# Shaping a minibinder against an Enterococcus DNA methyltransferase

Our target is methylated-DNA--[protein]-cysteine S-methyltransferase from Enterococcus, a DNA repair protein, or possibly one domain of it.

Target sequence: MKETLYTQTFEVSDMQISLGVSDKGLVFAAPSSDCEKERATYQWLEDTQVTMPFVQYYQQYFNGQLPTISFALDLRGTPFQKQVWETLLTIDYGQVVTYKDIAQKMKRPSAVRAVANAIGKNPILIIVPCHRVIGSNGQLTGFGWGIPLKKKLLTLEKNILSTRAKG

Starting binder, 83 residues: GEQVRDFYRAMRPAFSGDPELARLLDEAYAAVRDRPELSDAERVEETFDRFAAAAPKDVKVERRDSGNQSVYIAGGVTFVVNN

The target's site includes a strand from I69 to L73, a helix bearing E86, L89 and T90, and loop residues such as K24, T68 and D92. All structures and binding effects here are computed, and nothing is measured. Each variant is built on the running best and compared with it.

## G to M at position 1, A to K at 22

Predicted affinity decreases. Neither binder position, at the chain's start or in helix 2, holds a steady target contact before or after, so the interface offers no explanation.

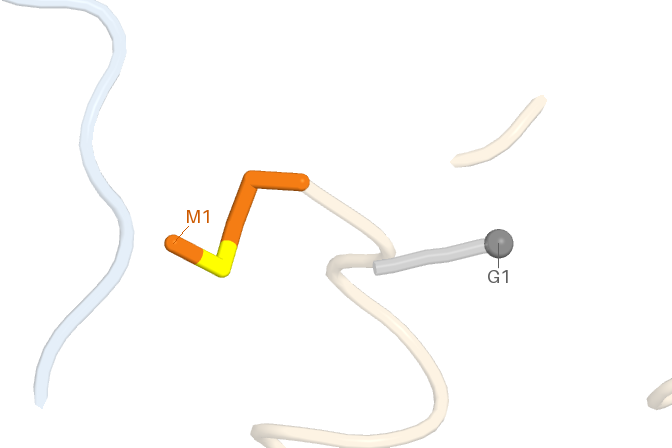
G to M at position 1, with the old side chain overlaid in gray, the new in orange, and no target residue (otherwise blue) near enough to draw. In every panel, a dashed line is a polar contact in that particular model; the discussion ignores those that don't recur across predictions.

## S to E at position 66, Q to N at 69, I to M at 73, F to L at 79

The predicted effect is strongly negative, and the binder cannot be placed reliably. Its loop residue S66 originally hydrogen-bonds to target D92, which glutamate might repel. On its strand 3, F79 covers target S70, F71 and A72, a stretch leucine may span less well.

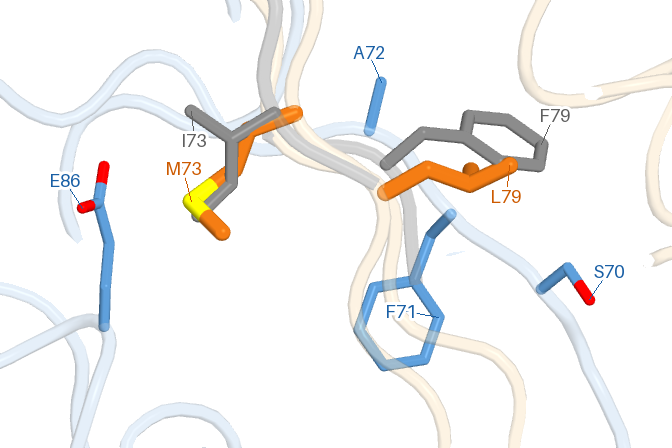
F to L at position 79 and I to M at 73, with target S70, F71, A72 and E86.

## R to Y at position 64, T to Y at 78, F to M at 79, V to K at 80

This set is predicted to impair binding severely. The binder moves, losing its salt bridge from position 64 to target E86 and its backbone pairing with target F71 and L73. Binder Y78 gains contacts, but K80 sits near target R132, plausibly a repulsive encounter.

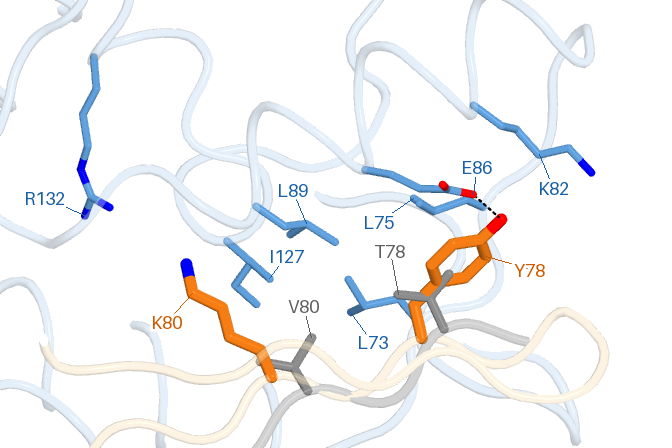
T to Y at position 78 and V to K at 80, with target L73, E86, L89 and R132.

## Q to K at position 3, N to L at 82

Predicted affinity increases, and this becomes the running best. In helix 1, binder K3 keeps the contact with target S70. At the end of strand 3, L82 trades a hydrogen bond to target I69 for packing against target P67, T68 and I69, which may bury more nonpolar surface.

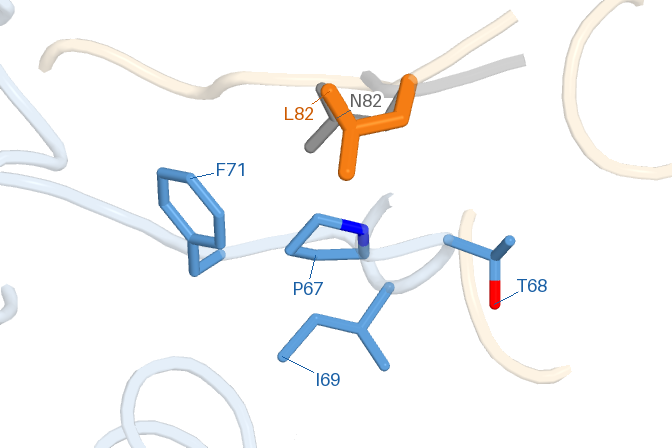
N to L at position 82, with target P67, T68, I69 and F71.

## E to R at position 2, R to L at 64, V to A at 81, L to S at 82

These replacements are predicted to be advantageous, and all carry forward. Binder S82 forms a backbone hydrogen bond with target I69, extending the strand pairing, while binder D6 and T78 gain hydrogen bonds to target S70 and E86, respectively.

On binder strand 1, L64 still rests against target E86 and T90, so the former salt bridge appears dispensable. No single replacement can take the credit.

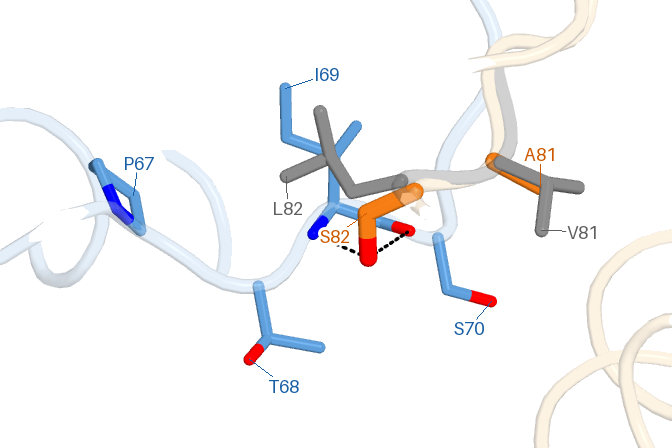
L to S at position 82 and V to A at 81, with target P67 through S70.

## V to I at position 77, F to L at 79, V to M at 80, S to V at 82

Predicted affinity decreases sharply. Along binder strand 3, L79 reaches only target A72, and V82 loses the hydrogen bonds to target I69. Binder M80 keeps its backbone pairing and reaches target L89, apparently too little compensation.

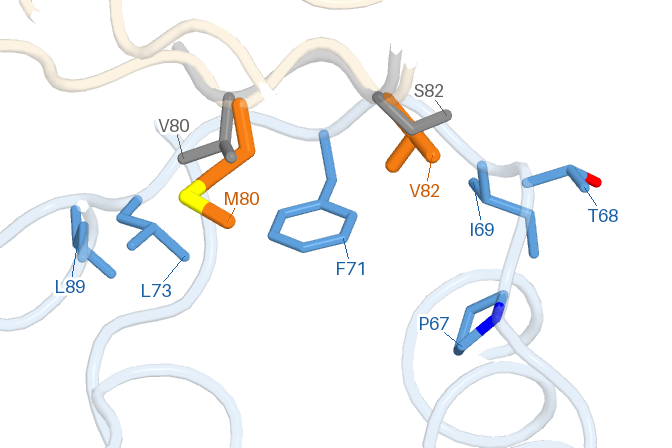
V to M at position 80 and S to V at 82, with target T68, I69, F71 and L89.

## N to H at position 68, V to E at 77, T to L at 78, F to W at 79

This combination is expected to hurt badly, and no dependable binding arrangement emerges. Leucine cannot reproduce the hydrogen bond from binder T78 to target E86, and tryptophan may crowd the target strand, though neither cause is established.

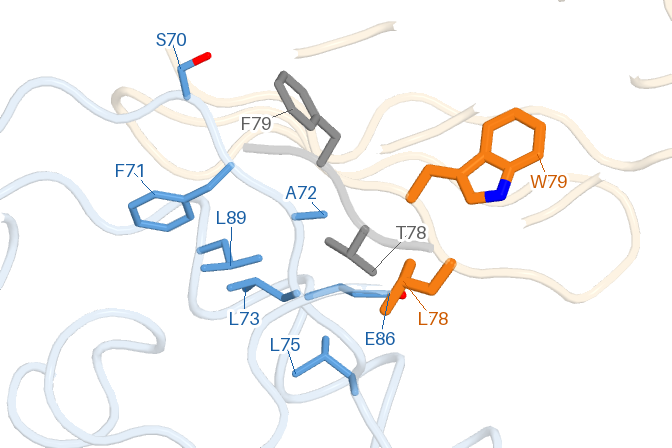
T to L at position 78 and F to W at 79, overlaid on the earlier pose, with target F71, A72, L73 and E86.

## N to Y at position 68, Q to F at 69

The predicted effect is negative. Both rings find target surface, but binder loop position 68 loses its hydrogen bond to the backbone of target Y93, and position 69, on strand 2, loses one to the backbone of target L89. Polar side chains may suit this edge better.

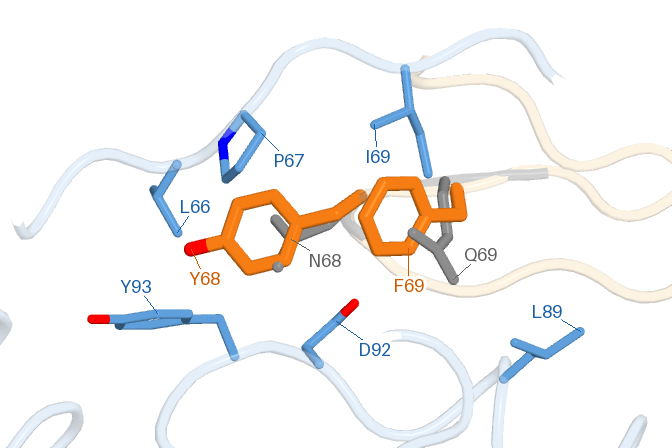
N to Y at position 68 and Q to F at 69, with target I69, L89, D92 and Y93.

## K to M at position 3, D to N at 6, L to K at 64, A to V at 81

Here the replacements are predicted to impair binding. Binder K64 lies against target E86 and T90 without forming a salt bridge. The hydrogen bonds from binder positions 6 and 78 to target S70 and E86 disappear, which may explain the decline.

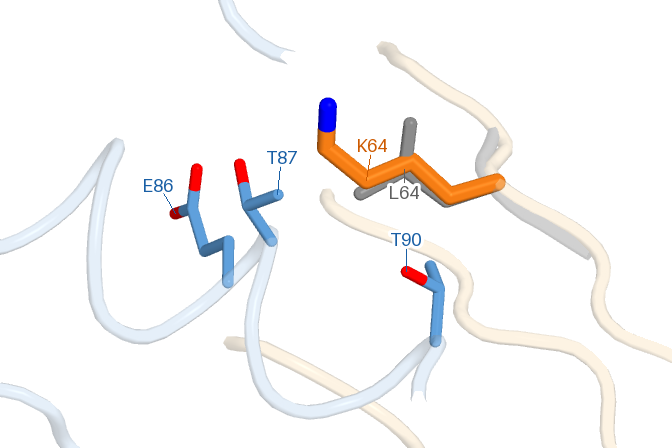
L to K at position 64, with target E86, T87 and T90.

## K to R at position 3, A to M at 10, L to F at 64, I to V at 73

Predicted affinity decreases. Binder M10 reaches from helix 1 across target S70, F71 and A72, but binder D6 and F79 lose their hold on S70. Binder F64 only grazes the target helix, so added bulk seems to bring no better fit.

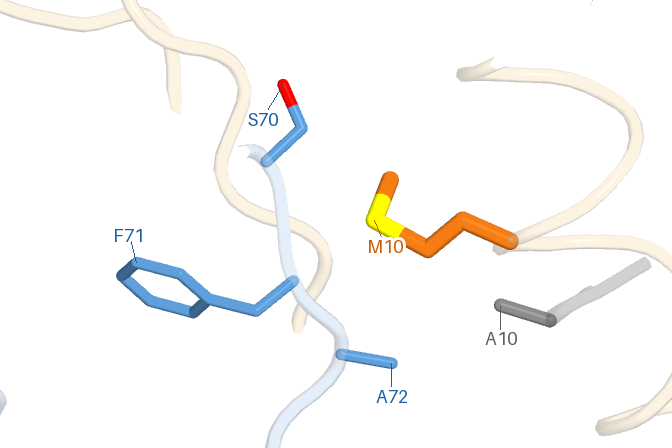
A to M at position 10, with target S70, F71 and A72.

## D to T at position 6, I to Q at 73, T to R at 78, S to H at 82

The set is predicted to be highly damaging, leaving the binder's placement uncertain. It changes binder residues that hydrogen-bond to target S70, E86 and I69, along with I73, which rests against target E86. Their separate effects are unknown.

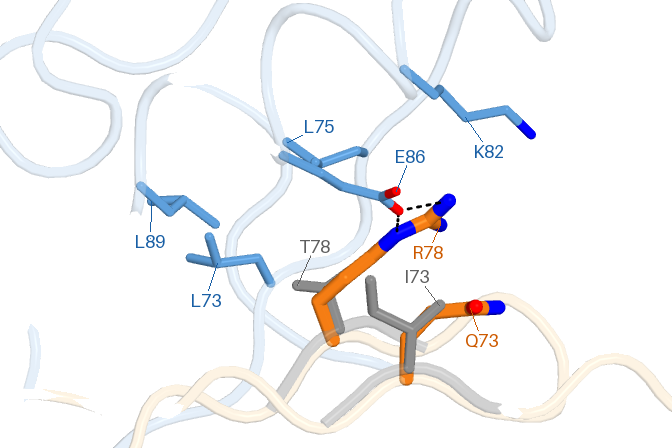
T to R at position 78 and I to Q at 73, with target L73, L75 and E86.

## K to H at position 3, S to H at 66

This pair is expected to hurt. Binder H3 contacts target S70 and H66 stays against target T90, but binder positions 66 and 67 both lose hydrogen bonds to target D92. Serine's small hydroxyl may fit this loop better.

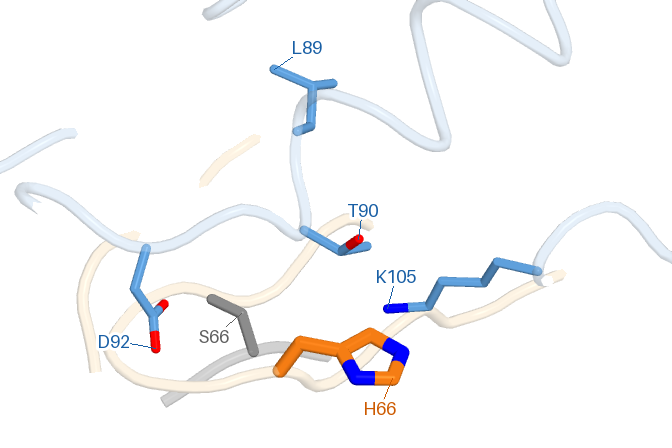
S to H at position 66, with target L89, T90 and D92.

## D to P at position 6, A to N at 10, I to L at 73, S to D at 82

Predicted affinity decreases steeply. Binder N10 gains hydrogen bonds to the target strand, but P6 loses target S70 and may distort helix 1. Binder D82 touches target T68 and gives up the pairing with target I69.

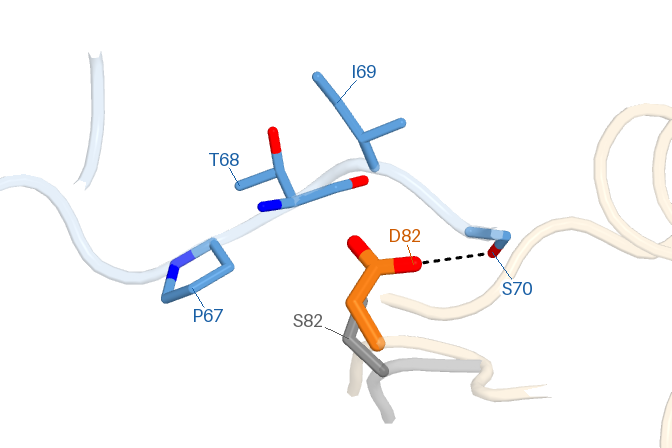
S to D at position 82, with target P67 through S70.

## K to R at position 3, F to V at 79, V to R at 80, S to K at 82

The predicted effect is strongly negative. The binder settles differently, with its positions 80 and 82 no longer paired to target F71 and I69, and its V79 reaching only target A72. Binder R80 approaches target R132, as lysine did, again suggesting that positive charge fits poorly here.

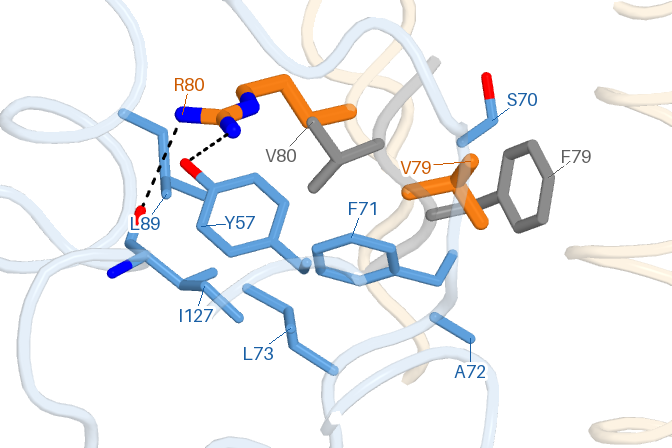
V to R at position 80 and F to V at 79, with target S70, F71, A72 and L73.

## A to L at position 14, A to V at 22, D to A at 34, E to A at 45

This variant is predicted to improve binding and becomes the running best. From helix 1, binder L14 now reaches target K24, whose long side chain offers some nonpolar surface. The other replacements, in helices 2 and 3, make no steady target contact, though they could contribute indirectly.

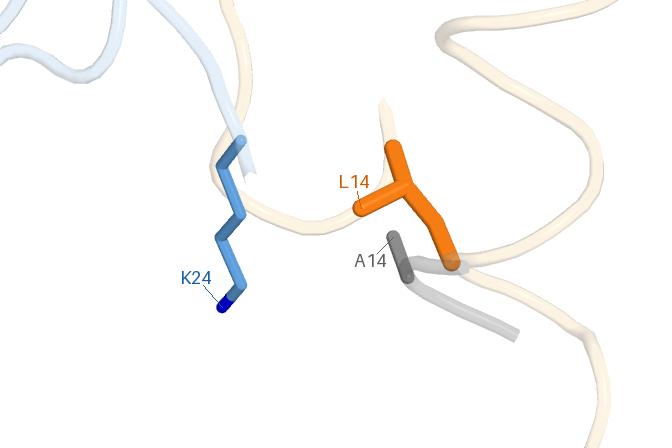
A to L at position 14, with target K24.

## A to L at position 10, N to Y at 68, Q to M at 69, V to I at 77

A large decrease in affinity is predicted. Binder Y68 lies against target D92 and Y93, but loses the backbone hydrogen bond to D92. Binder M69 gives up its bond to target L89, as phenylalanine did, and binder D6 releases target S70. New packing apparently fails to offset these losses.

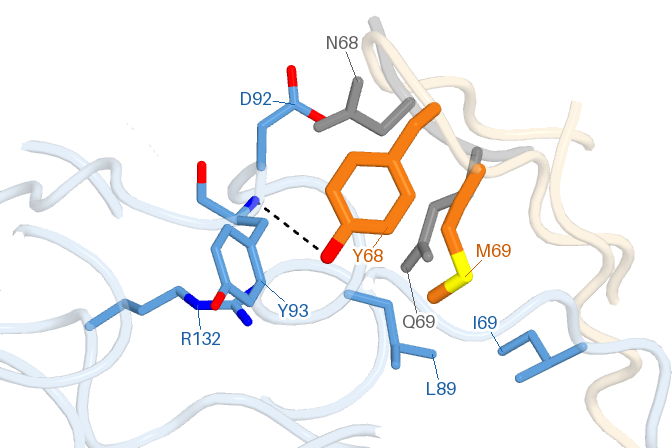
N to Y at position 68 and Q to M at 69, with target I69, L89, D92 and Y93.

## K to S at position 3, L to D at 64

These replacements are predicted to be very damaging, with no trustworthy placement of the binder. Aspartate would put negative charge beside target E86, where binder L64 rests. Serine may also be too short to reach target T68 and S70 as binder K3 does.

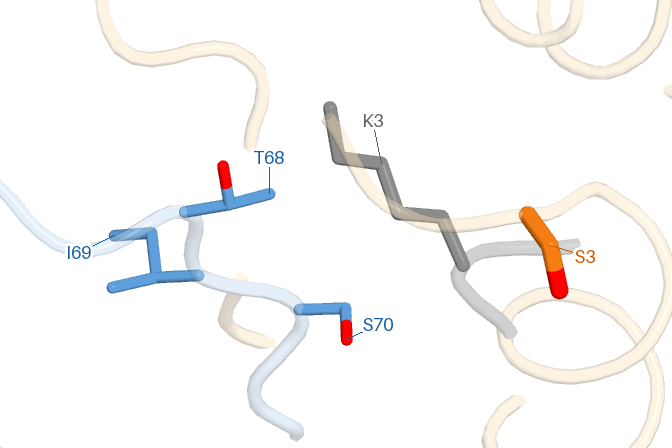
K to S at position 3, overlaid on the earlier pose, with target T68, I69 and S70.

## D to N at position 6, L to F at 64, F to L at 79, S to P at 82

Binding is predicted to be greatly impaired. Binder P82 touches target P67 through S70, but lacks a backbone NH and loses the pairing with target I69. Binder N6 loses the hydrogen bond to target S70, F64 leaves target E86, and L79 retains only target A72.

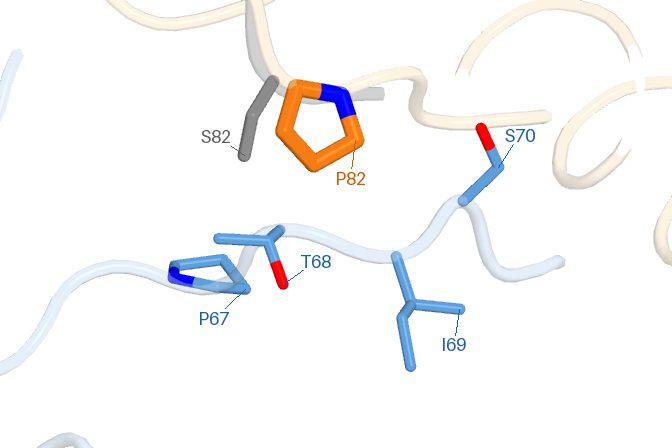
S to P at position 82, with target P67 through S70.

## What this target wants from a binder

The overall best is the variant that introduces L14, with a confidently modelled interface and far higher predicted affinity than the start.

Final sequence: GRKVRDFYRAMRPLFSGDPELVRLLDEAYAAVRARPELSDAERVAETFDRFAAAAPKDVKVERLDSGNQSVYIAGGVTFVASN

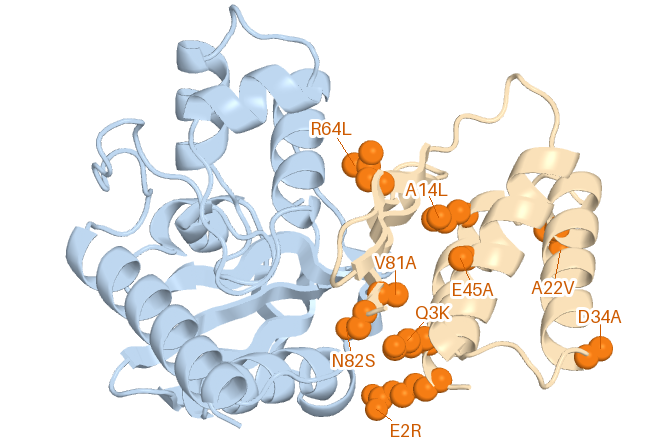
The final complex, with the target pale blue, the binder pale orange, and side chains that differ from the start as orange spheres.

Because replacements come in groups, individual preferences remain inferences. The predictions favor a binder strand whose T78, V80 and S82 pair with target L73, F71 and I69. Phenylalanine suits binder position 79, a compact nonpolar side chain suits 80, and hydroxyls suit 78 and 82, although leucine at 82 also appears in an improved variant.

Around that strand, they favor leucines at binder positions 14 and 64, against target K24 and the target helix, with binder K3 and D6 meeting target S70. The binder's polar S66, N68 and Q69, together with the backbone of G67, supply hydrogen bonds around target L89 and D92.

The predictions argue against replacing binder F79, placing positive charge at binder position 80 or negative charge at 64 or 66, and trading the hydrogen bonds of this polar edge for bulkier side chains.